Design review: a minibinder for a Saccharopolyspora PAAR motif-containing protein

The target is a PAAR motif-containing protein from Saccharopolyspora.

Target sequence: MTGKLIDATTALHCPHGGRISAASGSSAVRVDGRQARTAADVFTVIGCPLMINGHRDPCLTVRWNPPSQAVLVDGVPLLLDSTDGQCFGADLVPRGRPVVRGGSEVSSR

Starting binder sequence: RNYDLSKMKADDPDGKVQISPPATTANGKPGVLVLISPKGKSPILELIESEAEIDDVDMSKKMKKAVKKALKQ

Predicted starting complex, target first:
Amino acid sequence: MTGKLIDATTALHCPHGGRISAASGSSAVRVDGRQARTAADVFTVIGCPLMINGHRDPCLTVRWNPPSQAVLVDGVPLLLDSTDGQCFGADLVPRGRPVVRGGSEVSSR
Amino acid sequence: RNYDLSKMKADDPDGKVQISPPATTANGKPGVLVLISPKGKSPILELIESEAEIDDVDMSKKMKKAVKKALKQ
């Protein structure tokens, strides 16, 4: 239900070690000089080394499923380290949950 | 739109509160983002959409007064 804000200083990786990067959506929220991440940001995975049956099949994207009680800014949920998320490969095949490390000490719902 | 929580502050011996400019909430009414920094405790981010919600948040009377003022802008 609660968790720590995901912001620009938070390290995000797929379960296989690929780095998750974010491109901002239409709204920007800055807390303590750091940009908070939202469900409207576009999350991509870079450098996932996953191989399936001898072929590269990396994580490519991340989708978040924030709960109904999440803090909304202009209708867009803020993301927490507790927010449900899923990494996807090609054709939106699920590959596991993003790994969240470090970042903000700010708690929220 | 940019919501920078360093813009409005209320300080007192129990900590500080930082308040965003008013934002339109999902139901079309103004609300404010509030970063509550109690002395010796981790900061908490809240969205406050009405004066009634203020009383449900653990902050000082001075902080509550500042949030009420921001909601009326």

Every structure and effect described here is computed rather than measured.

1. Ile44Trp, in the binder's sixth strand, is predicted to favor binding. Isoleucine only grazes target Val106 and Ser107, whereas tryptophan rests against Ser107, probably because its broad ring reaches surface that the smaller side chain leaves uncovered. The substitution is kept.

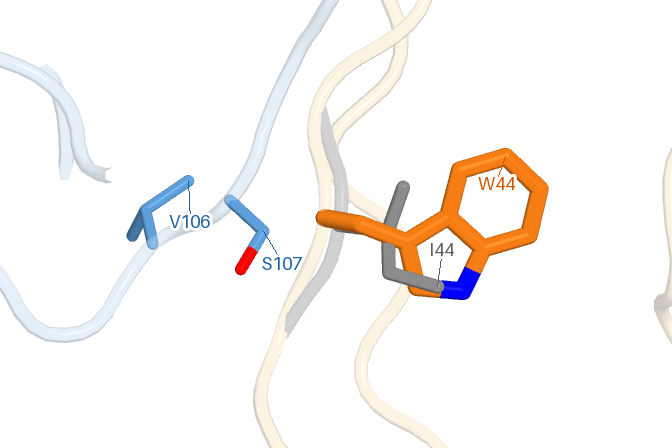
Ile44Trp beside target Val106 and Ser107, with the old side chain gray, the new one orange and target residues blue. Throughout, dashed lines are the polar contacts of just the one model drawn; the discussion ignores those that don't recur across predictions.

2. Leu5Ala+Glu46Trp is expected to make a much looser binder than the best design so far. Binder Leu5 normally shares a backbone hydrogen bond with target Arg30, and Glu46 forms a salt bridge with target Arg109. The mutant cannot be placed reliably on the target and is dropped. Losing either the leucine's bulk or the glutamate's charge could be responsible.

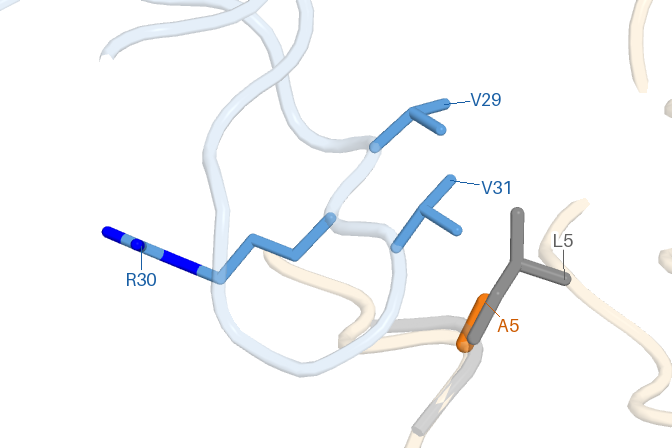
Leu5Ala beside target Val29, Arg30 and Val31.

3. With Asn2Leu+Asp4Asn in its first strand, the binder is predicted to bind worse. Both positions gain contact: Leu2 lies against target Ala28 and Arg30, and Asn4 against Arg30. However, binder Tyr3 loses its hydrogen bond to target Asp74, and binder Leu33 leaves target Val29 and Val73. These losses may outweigh the gains, which include new backbone bonds to target Asp32 and Leu72. Neither substitution is kept.

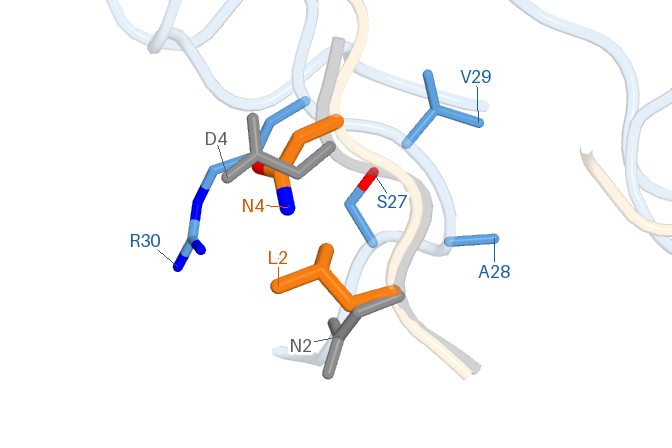
Asn2Leu+Asp4Asn alongside target Ser27 to Arg30.

4. Following Ala23Gln+Leu35Phe, the binder is modelled to bind more strongly. Ala23, in the fourth strand, hardly reaches target Asp74, but glutamine hydrogen-bonds to the backbone of both Leu72 and Asp74. In the fifth strand, Phe35 retains leucine's contacts with target Val31 and Val106 and adds Asp32, which binder Lys16 and Gln18 now also engage. The longer reach of either new side chain could explain the gain, and both are carried forward.

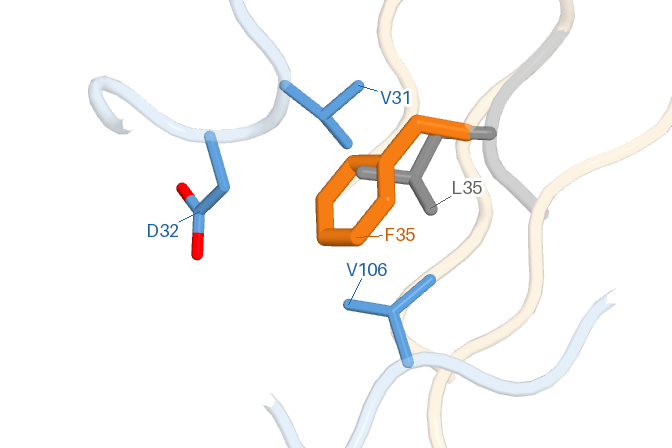
Leu35Phe beside target Val31, Asp32 and Val106.

5. Leu5Ile, in the loop after the binder's first strand, falls far short of the best design so far in predicted binding. Isoleucine keeps the backbone bond to target Arg30 and adds contact with Val31. Yet binder Lys16 and Gln18 lose their bonds to target Asp32, and binder Leu45 parts from the target's own Leu5. Branching close to the backbone may shift how the binder sits. Leucine stays.

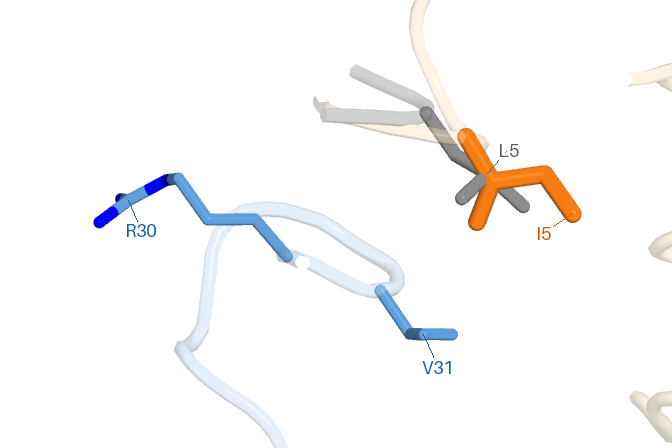
Leu5Ile beside target Arg30 and Val31.

6. Met8Pro+Leu47Phe is predicted to disfavor binding. Position 8, in the second strand, makes no lasting target contact with either side chain. Leu47, in the sixth, skims target Val71, Leu72 and Arg109, while Phe47 settles against Val71. Some contacts appear elsewhere, but hydrogen bonds from binder Arg1, Tyr3 and Gln18 are lost. This mutant alone cannot assign the cost to either substitution, and both are dropped.

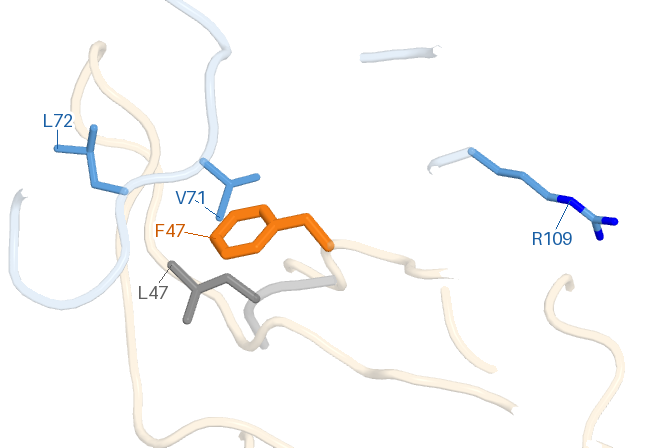
Leu47Phe beside target Val71, Leu72 and Arg109.

7. Tyr3Leu+Leu33Tyr is expected to loosen binding greatly. Binder Tyr3 pairs its backbone with target Ala28 and Arg30, lies against Val29, Val73 and Asp74, and hydrogen-bonds to Asp74. Binder Leu33 also touches Val73. The mutant yields no dependable complex, suggesting that the ring and the aliphatic side chain cannot trade places on this patch. It is set aside.

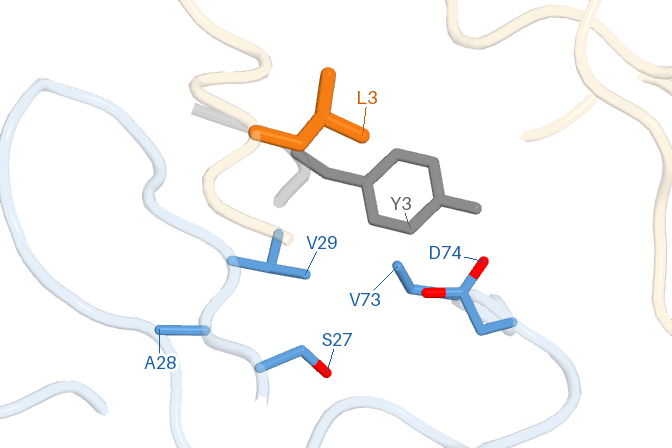
Tyr3Leu among target Ser27, Ala28, Val29, Val73 and Asp74.

8. With Leu47Phe alone, the binder is predicted to bind far worse. The ring again meets target Val71, and binder Tyr3 again loses its bond to Asp74. Binder Gln23 also loses its bond to target Leu72, and Leu33 its contact with Val73. Phenylalanine is thus costly without Met8Pro, perhaps because its bulk displaces more useful contacts. Leu47 stays.

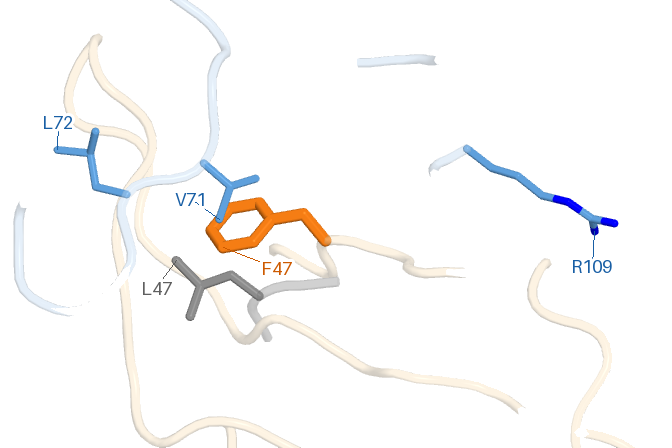
Leu47Phe with target Val71, Leu72 and Arg109.

9. Following Asp4Gln+Lys16Tyr+Gln18Asp, modelled binding is much weaker. Gln4 still lies against target Arg30 but lacks aspartate's salt bridge. In the third strand, Lys16's salt bridge to target Asp32 and Gln18's bond to its backbone both vanish. Asp18 might also repel that acidic residue, though the three effects cannot be separated. None is kept.

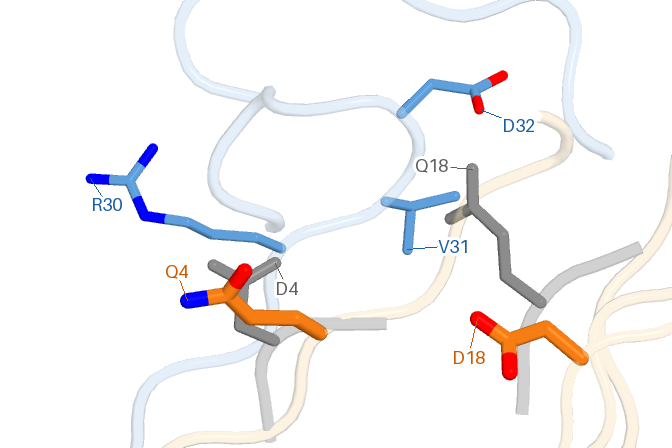
Asp4Gln+Gln18Asp near target Arg30, Val31 and Asp32.

10. Ser6Gln+Pro43His, both in binder loops, greatly underperforms the best design so far in the predictions. Position 6 has no lasting contact either way. His43 preserves proline's contact with target Val106 and backbone bond to Ser107, losing only Glu105. So small a change in contacts does not explain the drop, although proline's rigidity may matter. The mutant is discarded.

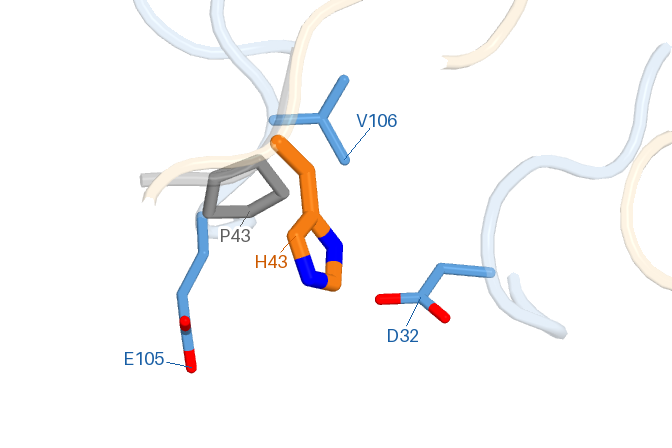
Pro43His near target Asp32, Glu105 and Val106.

11. Leu45Ile+Leu47Arg, within the sixth strand, is predicted to disfavor binding strongly. Ile45 keeps its backbone's bonds to target Ser107 and Ser108, but its side chain moves from target Leu5 and Val31 to Leu78 and Val106. Arg47, like leucine, only brushes the target. Altered packing could be at fault, as could a positive charge near target Arg109. Both leucines stay.

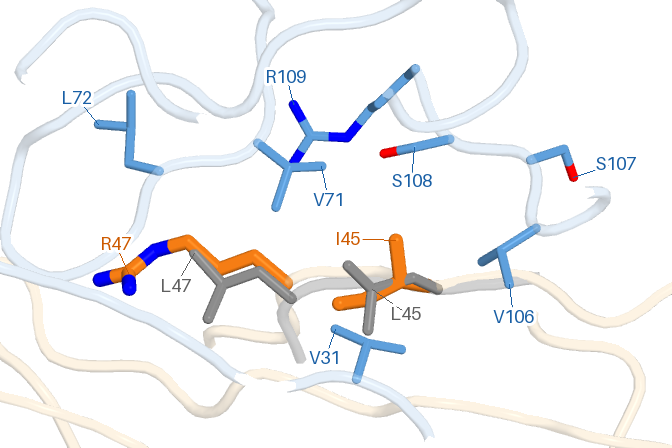
Leu45Ile+Leu47Arg beside target Val31, Val71, Leu72 and Val106 to Arg109.

12. Arg1His+Gln18Phe is expected to give a far looser binder. Binder Arg1 ordinarily pairs its backbone with target Ser26 and Ala28, while Gln18 hydrogen-bonds to the backbone of target Asp32. Phenylalanine has no equivalent polar group, but without a trustworthy model of the complex the cause remains open. Neither substitution is retained.

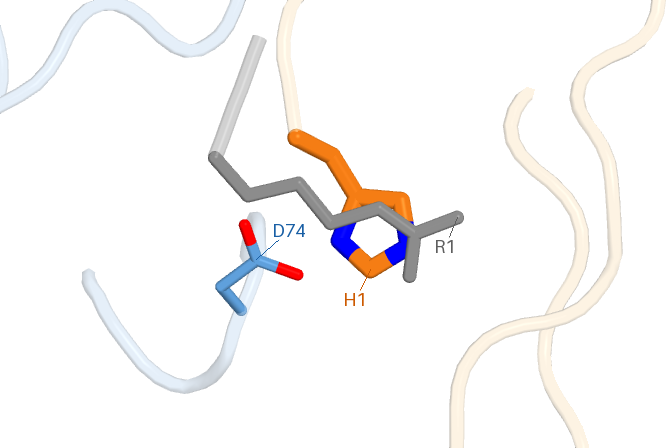
Arg1His near target Asp74.

13. With Ala10Val+Asp55Lys in place, the binder is predicted to bind better. Neither position, in the second strand and the first helix respectively, holds a target contact before or after. Binder Arg1 even loses its bond to target Ser26, and Lys16 and Gln18 lose theirs to Asp32. The contacts do not explain the gain, which may arise within the binder's own fold. Both substitutions are carried forward.

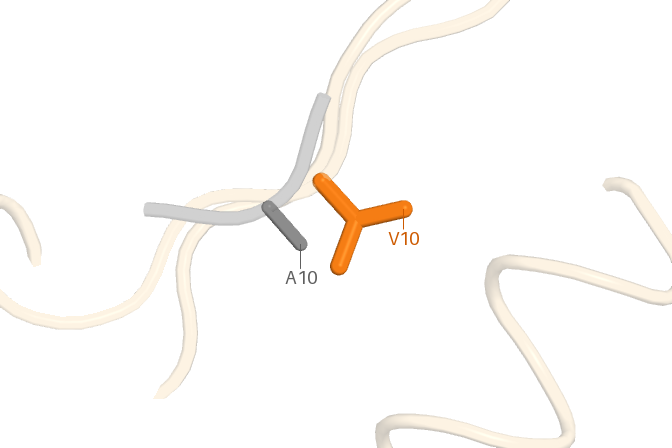
Ala10Val, with no target residue near enough to be drawn.

14. Following Gln18Trp+Trp44Ile, computed binding is much weaker, and the mutant has no reliable position on the target. It replaces a glutamine that now just skirts target Asp32 with a bulky ring, and removes the ring lying on target Ser107. Reversing the first mutant probably costs something, but the starting binder docks with Ile44, so Trp18 may contribute too. The pair is dropped.

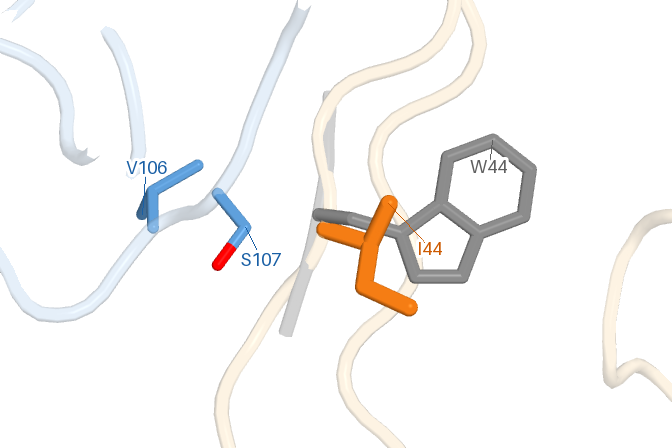
Trp44Ile beside target Val106 and Ser107.

15. Lys16Met+Phe35Lys+Ser42Pro outperforms the best design so far in predicted binding. Lys35 gives up phenylalanine's contact with target Val31, still lies along Asp32 and Val106, and adds a salt bridge to Asp32. Positions 16 and 42 have no lasting contact before or after. Binder Arg1 regains target Ser26 and Leu33 regains Val29, while Gln23 loses Leu72 and Leu45 loses Val31. The new charge pair is a plausible cause, but so is a loop stiffened by Pro42. All three substitutions are kept.

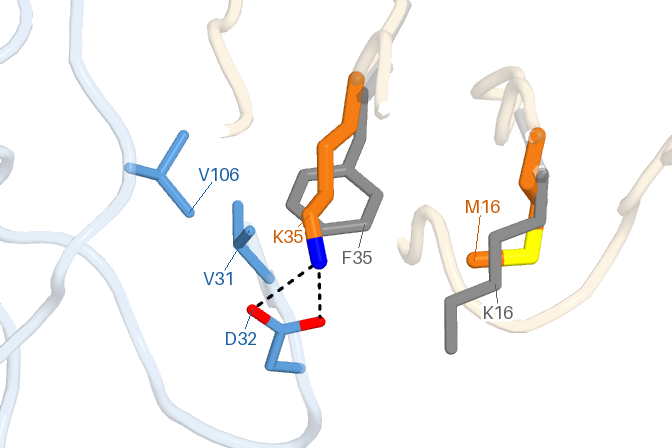
Lys16Met+Phe35Lys near target Val31, Asp32 and Val106.

16. Gln18Gly+Leu45Gly+Glu46Gln is predicted to disfavor binding heavily. Gln18 has little contact to lose, but Gly45 lacks the side chain that meets target Leu5, and Gln46 lacks the charge that pairs with target Arg109. Glycines can also destabilize strands. No credible complex emerges to distinguish these causes, and the mutant is rejected.

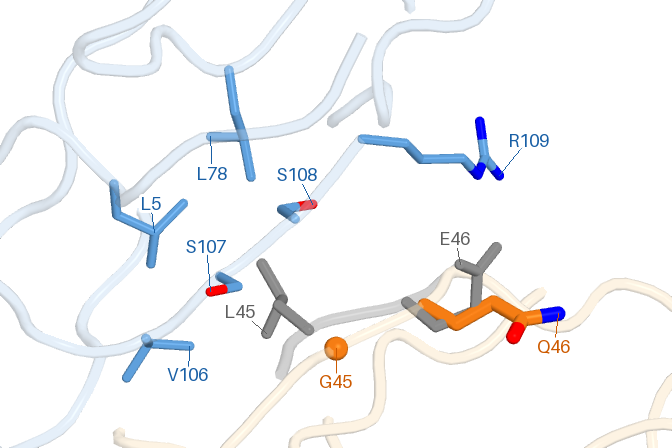
Leu45Gly+Glu46Gln laid onto the earlier design's pose, beside target Leu5, Leu78 and Val106 to Arg109.

The best design overall is mutant 15, predicted to bind far better than the start. Relative to the starting binder, it carries Ala10Val+Lys16Met+Ala23Gln+Leu35Lys+Ser42Pro+Ile44Trp+Asp55Lys.

Final binder sequence: RNYDLSKMKVDDPDGMVQISPPQTTANGKPGVLVKISPKGKPPWLELIESEAEIKDVDMSKKMKKAVKKALKQ

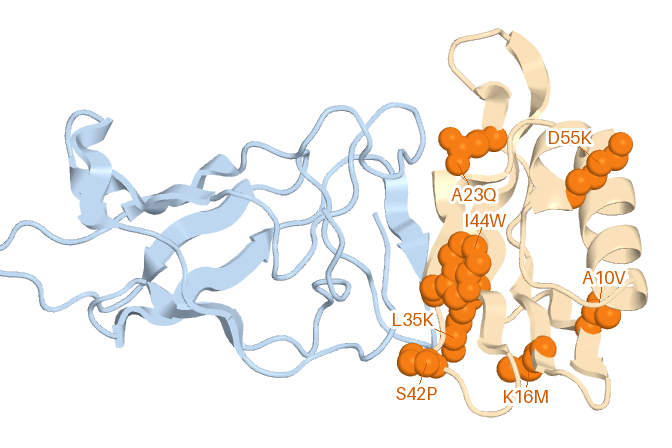
The final complex, with the target pale blue, the binder pale orange and side chains that differ from the start as orange spheres.

The predictions favor a binder that pairs its backbone with two stretches of this target: binder Arg1, Tyr3 and Leu5 with target Ser26, Ala28 and Arg30, and binder Pro43 and Leu45 with target Ser107 and Ser108. Single substitutions support tryptophan over isoleucine at binder position 44, leucine over isoleucine at 5, and leucine over phenylalanine at 47.

Less directly, the combined mutants favor Tyr3 and Leu33 on the target's hydrophobic Val29 and Val73, Pro43 on target Val106, and Leu45 on target Leu5. Around these, they favor complementary polar side chains: Gln23 reaching the backbone of target Asp74, Lys35 facing target Asp32, and acids at 4 and 46 facing target Arg30 and Arg109. The predictions argue against stripping side chains from the paired segments, and against adding bulk for a local contact when it costs Tyr3 its hydrogen bond or Leu33 its packing.